The surface that this binder covers is largely helical, with a nonpolar patch of isoleucine, proline, valine, glycine and alanine bordered by charged side chains. It belongs to a bacterial stress-response A/B barrel domain-containing protein, and an 83-residue minibinder lays its β-strands across it. All structures and effects described here come from a model that predicts the complex and rates its interface, and none is measured.

Target sequence: MVNHIVLWNFNETLTEEQKAEAGRRIKESLEAIKEKAQGVISLEVRVNELASSNKDIALLSSFESVEALNAYQIHPDHVKAGAYIKEVTCNRACFDYESL

Starting binder sequence: GEEEYEEALEKARELLEEAKEKGYFVEIGGRDENGDFIVFYLYANNTIAKVRNDEVEIFEVSQEEIDEILELAVKLVGKDITQ

Each variant is built on the best design so far, called the incumbent, and judged against it. The starting design is the first incumbent.

Val51→Trp is predicted to be deleterious. Binder Val51, on the third strand, rests against target Val79 and Ala83, whereas the tryptophan variant cannot be placed reliably on the target. The indole ring may need more room than the helix leaves.

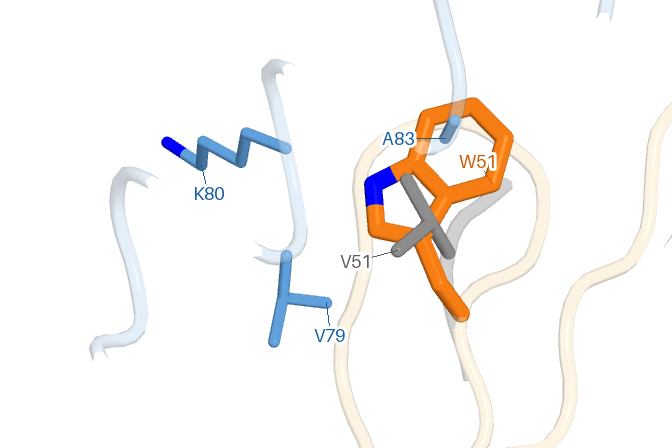
Val51→Trp, with the old side chain in gray, the new one in orange and target Val79, Lys80 and Ala83 in blue. Each close-up shows one of several predicted models, with close polar atoms joined by dashes; the discussion ignores those that don't recur across predictions.

Gly23→Ser + Tyr43→Glu underperforms in silico. The binder's loop residue Gly23 only grazes target Asn70, while Tyr43, on its second strand, hydrogen-bonds to the backbone of target Gln73 and leans on Ile74. The variant has no dependable binding mode. Trading that ring for a carboxylate is a plausible cause, although the two replacements are not separated.

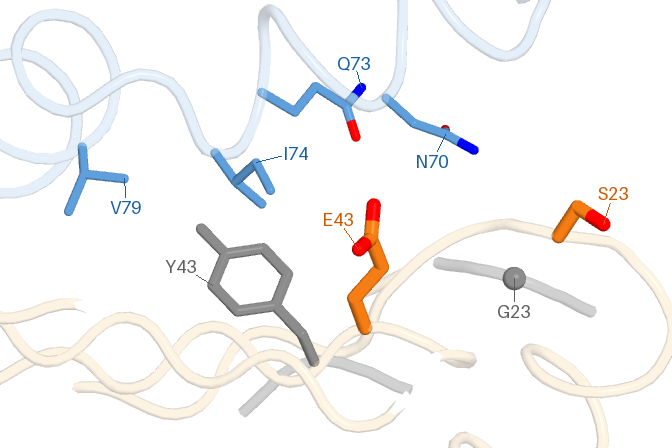
Gly23→Ser + Tyr43→Glu near target Asn70, Gln73, Ile74 and Val79.

For Val51→Ile + Asp54→Glu, the predicted effect is deleterious. Binder Val51 meets target Val79 and Ala83, and Asp54, in a binder loop, forms a salt bridge with target Arg25 and lies against Lys80. Each replacement adds just one carbon, yet the placement of the binder becomes uncertain. Either could be responsible.

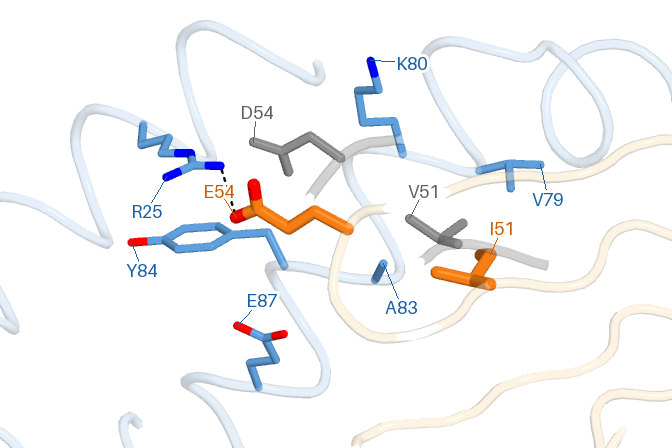
Val51→Ile + Asp54→Glu among target Arg25, Val79, Lys80, Ala83, Tyr84 and Glu87.

Val39→Gln + Tyr41→Val underperforms the incumbent in silico. On the binder's second strand, Val39 contacts target Ala83 and Lys86, and Tyr41 covers target Val79 and Gly82 while hydrogen-bonding to the backbone of Gly82 and Ala83. No convincing complex emerges for the variant, perhaps because adding an amide and removing a ring erodes the nonpolar center.

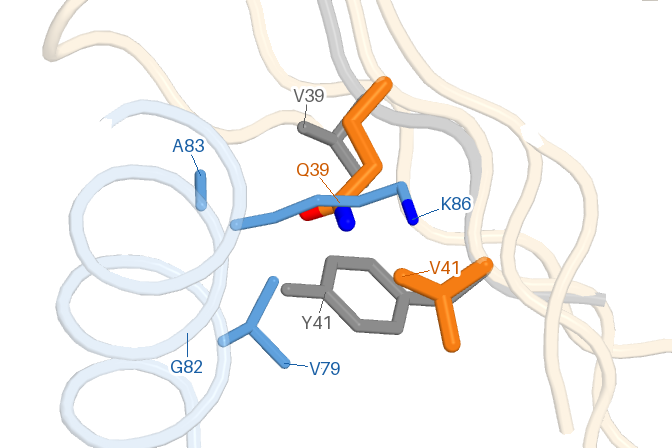
Val39→Gln + Tyr41→Val overlaid on the incumbent's pose, with target Val79, Gly82, Ala83 and Lys86.

The prediction for Tyr43→Leu is deleterious. Leucine retains hydrophobic character opposite target Ile74, but its side chain cannot hydrogen-bond to the Gln73 backbone, and the binder's position is no longer well defined. Hydrophobicity alone appears insufficient here.

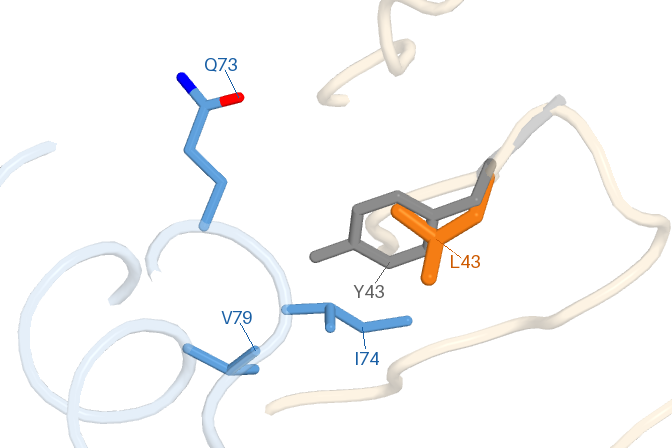
Tyr43→Leu superimposed on the incumbent's pose, beside target Gln73, Ile74 and Val79.

Val51→Asp underperforms in silico. Valine's fit against target Val79 and Ala83 gives way to an unreliable docking. A carboxylate is costly to strip of water, and these nonpolar partners probably offer nothing in return.

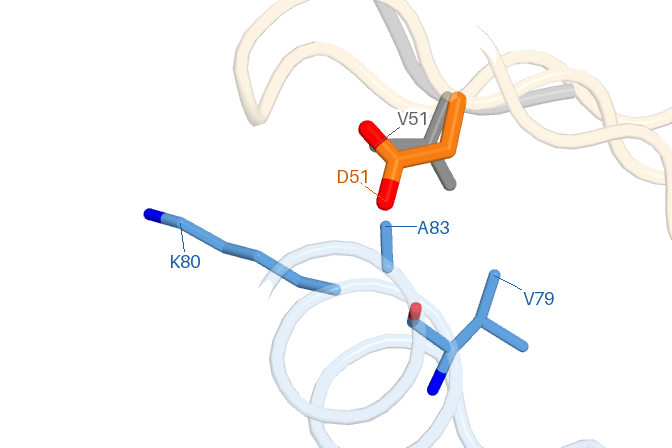
Val51→Asp laid onto the incumbent's pose, facing target Val79, Lys80 and Ala83.

Val39→Trp is predicted to be deleterious. The binder's valine sits against target Ala83 and Lys86, and with tryptophan the model cannot settle on an arrangement. As at binder position 51, a bulky ring facing Ala83 may hold the strands away from the helix.

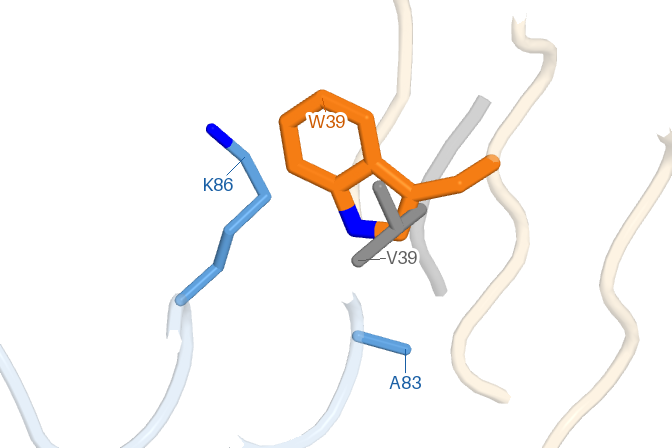
Val39→Trp opposite target Ala83 and Lys86.

In silico, Arg31→Val underperforms. Arg31, on the binder's first strand, makes a salt bridge with target Glu87, which a short, uncharged valine cannot do. The variant lacks a trustworthy pose, suggesting that this charge pair helps to orient the binder.

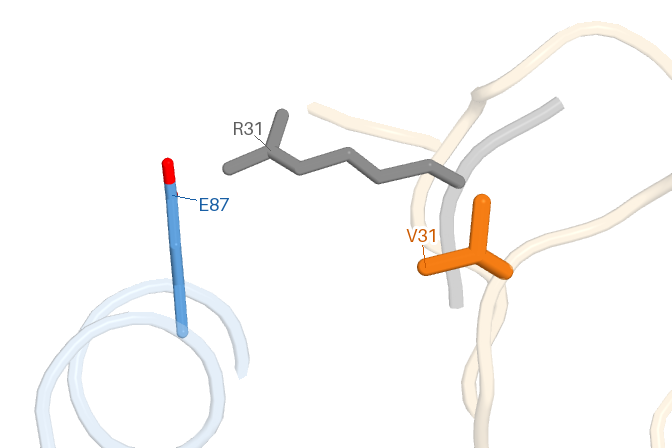
Arg31→Val next to target Glu87.

Asp54→Asn has a deleterious predicted effect. The amide is about the size of the carboxylate that pairs with target Arg25 beside Lys80, but it is uncharged, and the modelled complex becomes doubtful. Negative charge therefore seems to matter in this binder loop. The starting design remains the incumbent.

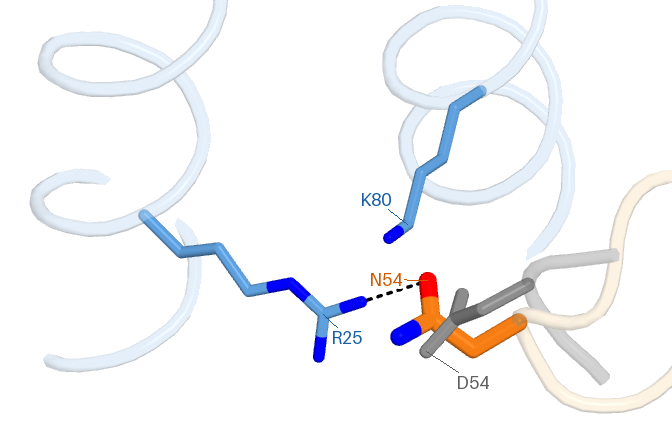
Asp54→Asn with target Arg25 and Lys80.

Tyr41→Phe is predicted to be beneficial, and the variant becomes the incumbent. Removing the hydroxyl gives up hydrogen bonding to the target backbone, but the ring stays on target Val79 and Gly82 and now also packs against Ala83. Elsewhere, binder Glu27 gains a salt bridge with target Arg92, and binder Tyr43 settles against target Gln73. Backbone groups within a helix generally have hydrogen-bond partners already, so a plain ring may suit this flat patch better than one that buries a hydroxyl.

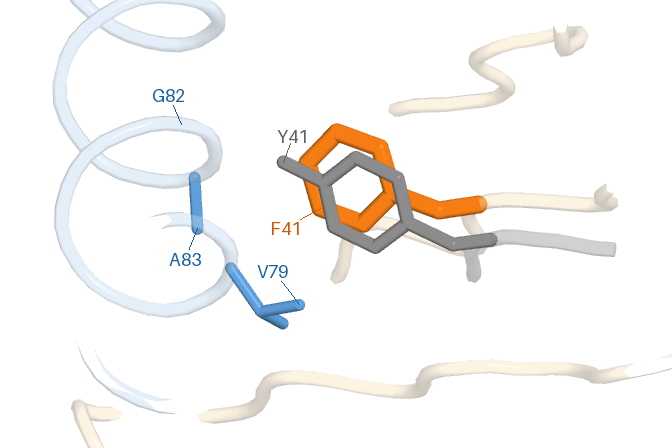
Tyr41→Phe over target Val79, Gly82 and Ala83.

Asp80→Glu is predicted to be neutral and is not kept. Asp80, on the binder's fifth strand, engages target Lys86 through a salt bridge, packing and a backbone hydrogen bond, whereas glutamate hardly reaches that lysine. The contacts do not explain why this loss costs so little.

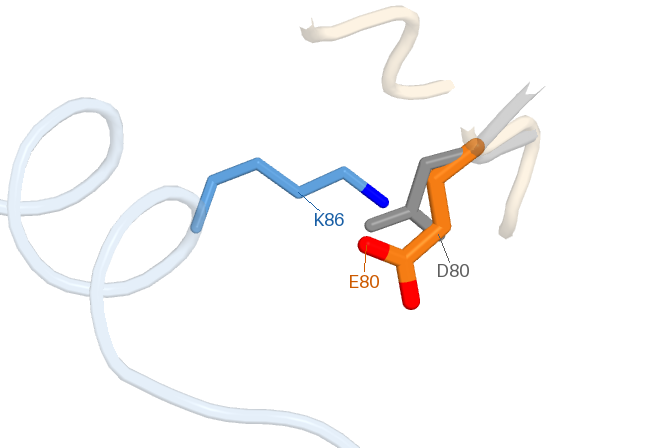
Asp80→Glu beside target Lys86.

Tyr24→Arg outperforms the incumbent by a wide margin in silico and is carried forward with Phe41. Neither side chain at this binder loop position makes lasting contact with the target. Target Arg92 even loses its salbridge partner, binder Glu27, and its hydrogen bond to the backbone of binder Gln83. The contacts leave the gain unexplained, although an effect on the binder's own loop or overall charge is conceivable.

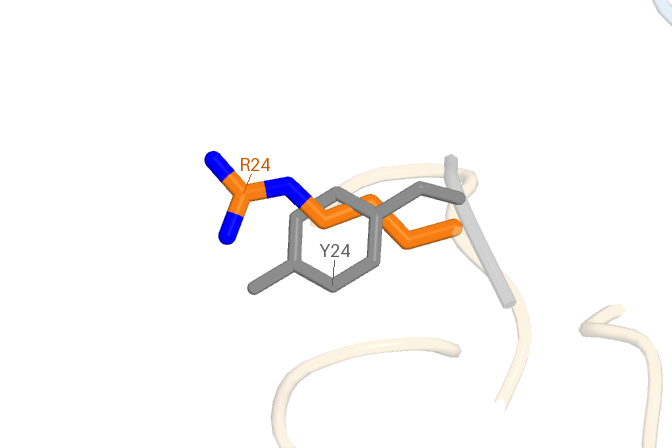
Tyr24→Arg, with no target residue near enough to be drawn.

Phe25→Tyr + Tyr43→Phe is predicted to be strongly deleterious. Phe25, on the binder's first strand, rests on target Gln73, and binder Tyr43 hydrogen-bonds to that residue's backbone while touching Ile74. Moving a hydroxyl from one ring to the other leaves no credible pose. Loss of the hydrogen bond would fit the glutamate and leucine results at position 43, but the new hydroxyl at position 25 may also contribute.

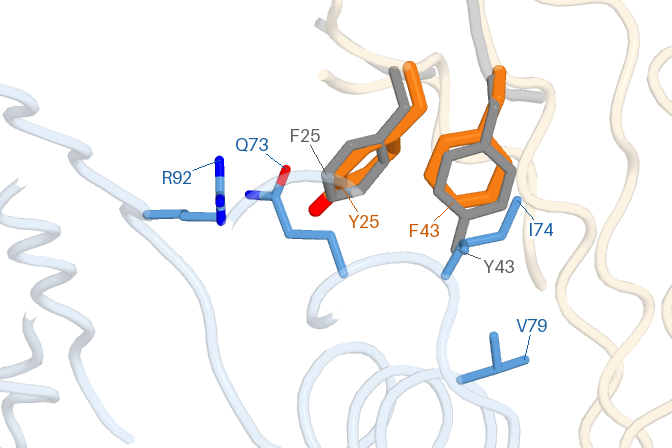
Phe25→Tyr + Tyr43→Phe overlaid on the incumbent's pose, with target Gln73, Ile74, Val79 and Arg92.

Asp54→Glu + Thr82→Asn outperforms in silico, and both replacements enter the incumbent. Binder Glu54 keeps the salt bridge with target Arg25 and the packing on Lys80, and now pairs with the charge of Lys80 too. On the binder's fifth strand, Asn82 hydrogen-bonds to target Lys86 as threonine does, while binder Glu27 loses its salbridge to that lysine. Glutamate's longer reach is an appealing explanation, though neither replacement is tested alone. The result also casts suspicion on Val51→Ile in the earlier pairing with Glu54, with the caveat that the surrounding design has since changed.

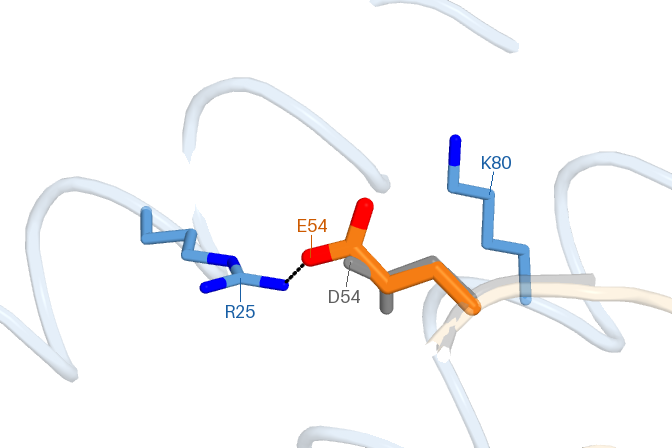
Asp54→Glu with target Arg25 and Lys80.

Gly1→Ser + Thr47→Ile underperforms badly in silico. The binder's first residue has no persistent target contact in either form. Thr47, on its third strand, packs against target Ile74, which isoleucine only brushes. Binder Tyr43 also loses its hydrogen bond and packing with target Gln73, and binder Val56 parts from target Val79, hinting at a shift of the sheet.

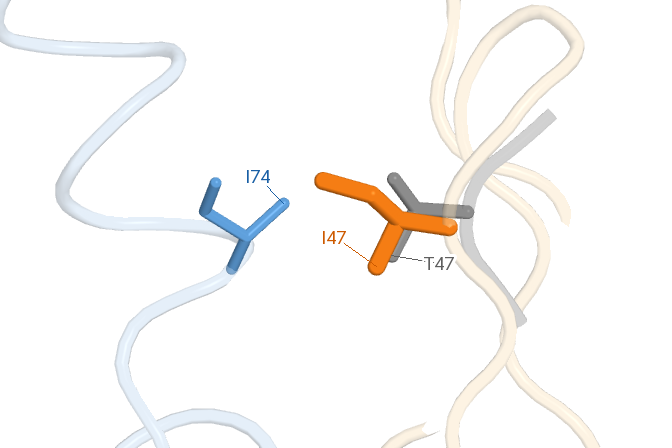
Thr47→Ile facing target Ile74.

Thr47→Ile on its own is predicted to be strongly deleterious. In place of threonine's contact with target Ile74, there is no reliably positioned complex, so this replacement does harm without Gly1→Ser. A hydrophobic partner does not always call for a more hydrophobic side chain, and threonine's smaller size or its hydroxyl may be needed here.

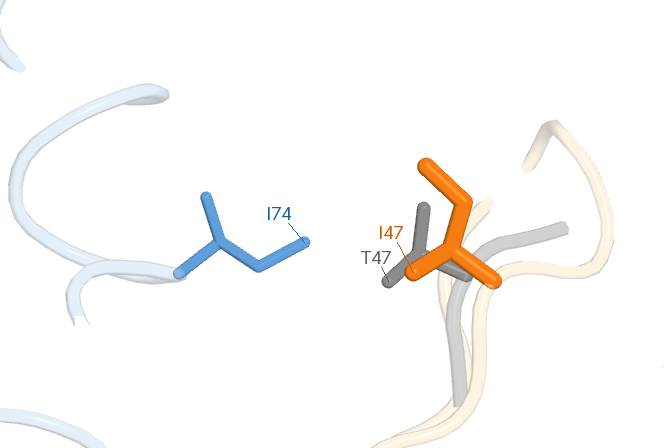
Thr47→Ile as a single replacement, beside target Ile74.

Lys20→Arg comes out neutral in silico, leaving the incumbent in place. The position lies in the binder's first helix, where neither residue steadily touches the target, and the positive charge is preserved.

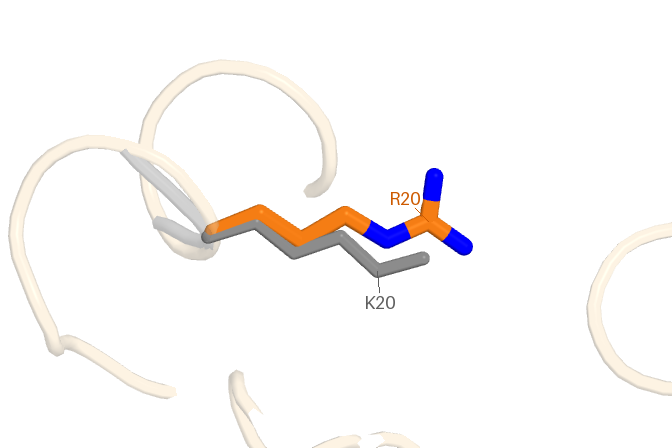
Lys20→Arg, with no target residue within drawing range.

Glu3→Lys is predicted to be neutral and is not adopted. It reverses a charge in the binder's first helix, but neither side chain has a consistent partner on the target, which probably accounts for the indifference.

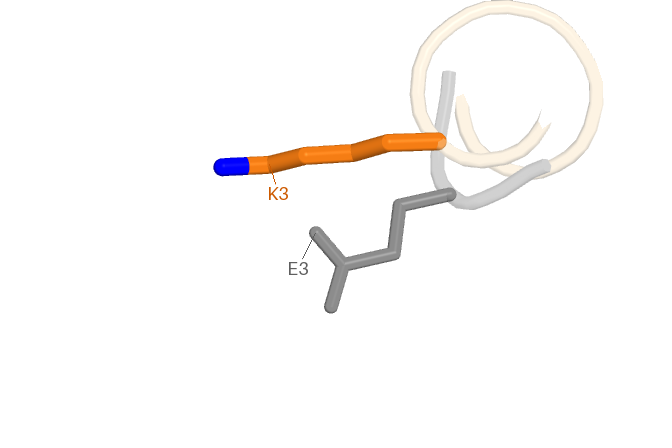
Glu3→Lys, with no target residue close enough to show.

The best design overall carries Tyr24→Arg + Tyr41→Phe + Asp54→Glu + Thr82→Asn. It far outperforms the starting design in silico, and its interface is predicted with confidence.

Final binder sequence: GEEEYEEALEKARELLEEAKEKGRFVEIGGRDENGDFIVFFLYANNTIAKVRNEEVEIFEVSQEEIDEILELAVKLVGKDINQ

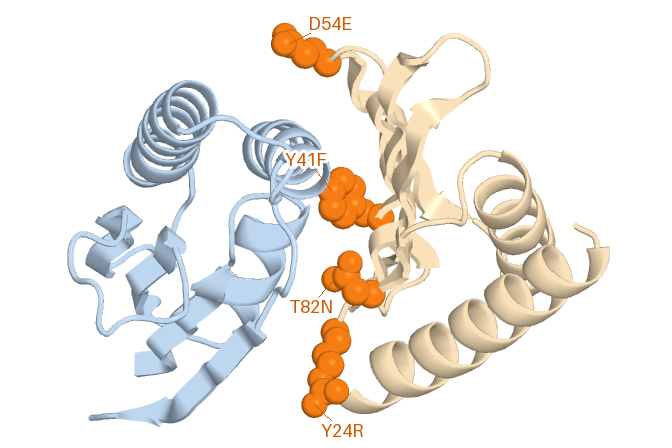
The whole final complex, with the target in pale blue, the binder in pale orange and the side chains that differ from the start as orange spheres.

Against this target, the predictions favor a close-fitting nonpolar face over target Val79, Gly82 and Ala83. The binder supplies it with phenylalanine at position 41 and compact valines at 39 and 51, flanked by the untested Ala49, Val56 and Ile58. Toward target Gln73 and Ile74, the preferred binder residues are tyrosine at 43, offering both a ring and a hydrogen-bond donor, and threonine at 47, with Phe25 alongside.

Around the rim, the predictions favor complementary charges: binder Arg31 for target Glu87, and an acid at binder position 54 for target Arg25 and Lys80, with glutamate doing best in the company of Asn82. Binder Asp80 and Asn82 provide polar partners for target Lys86, though position 80 tolerates glutamate. Binder Arg24 is strongly favored despite having no steady contact. The changes to avoid are tryptophan at 39 or 51, a charge at 51, isoleucine at 47, removal of Tyr43, and loss of charge at 31 or 54.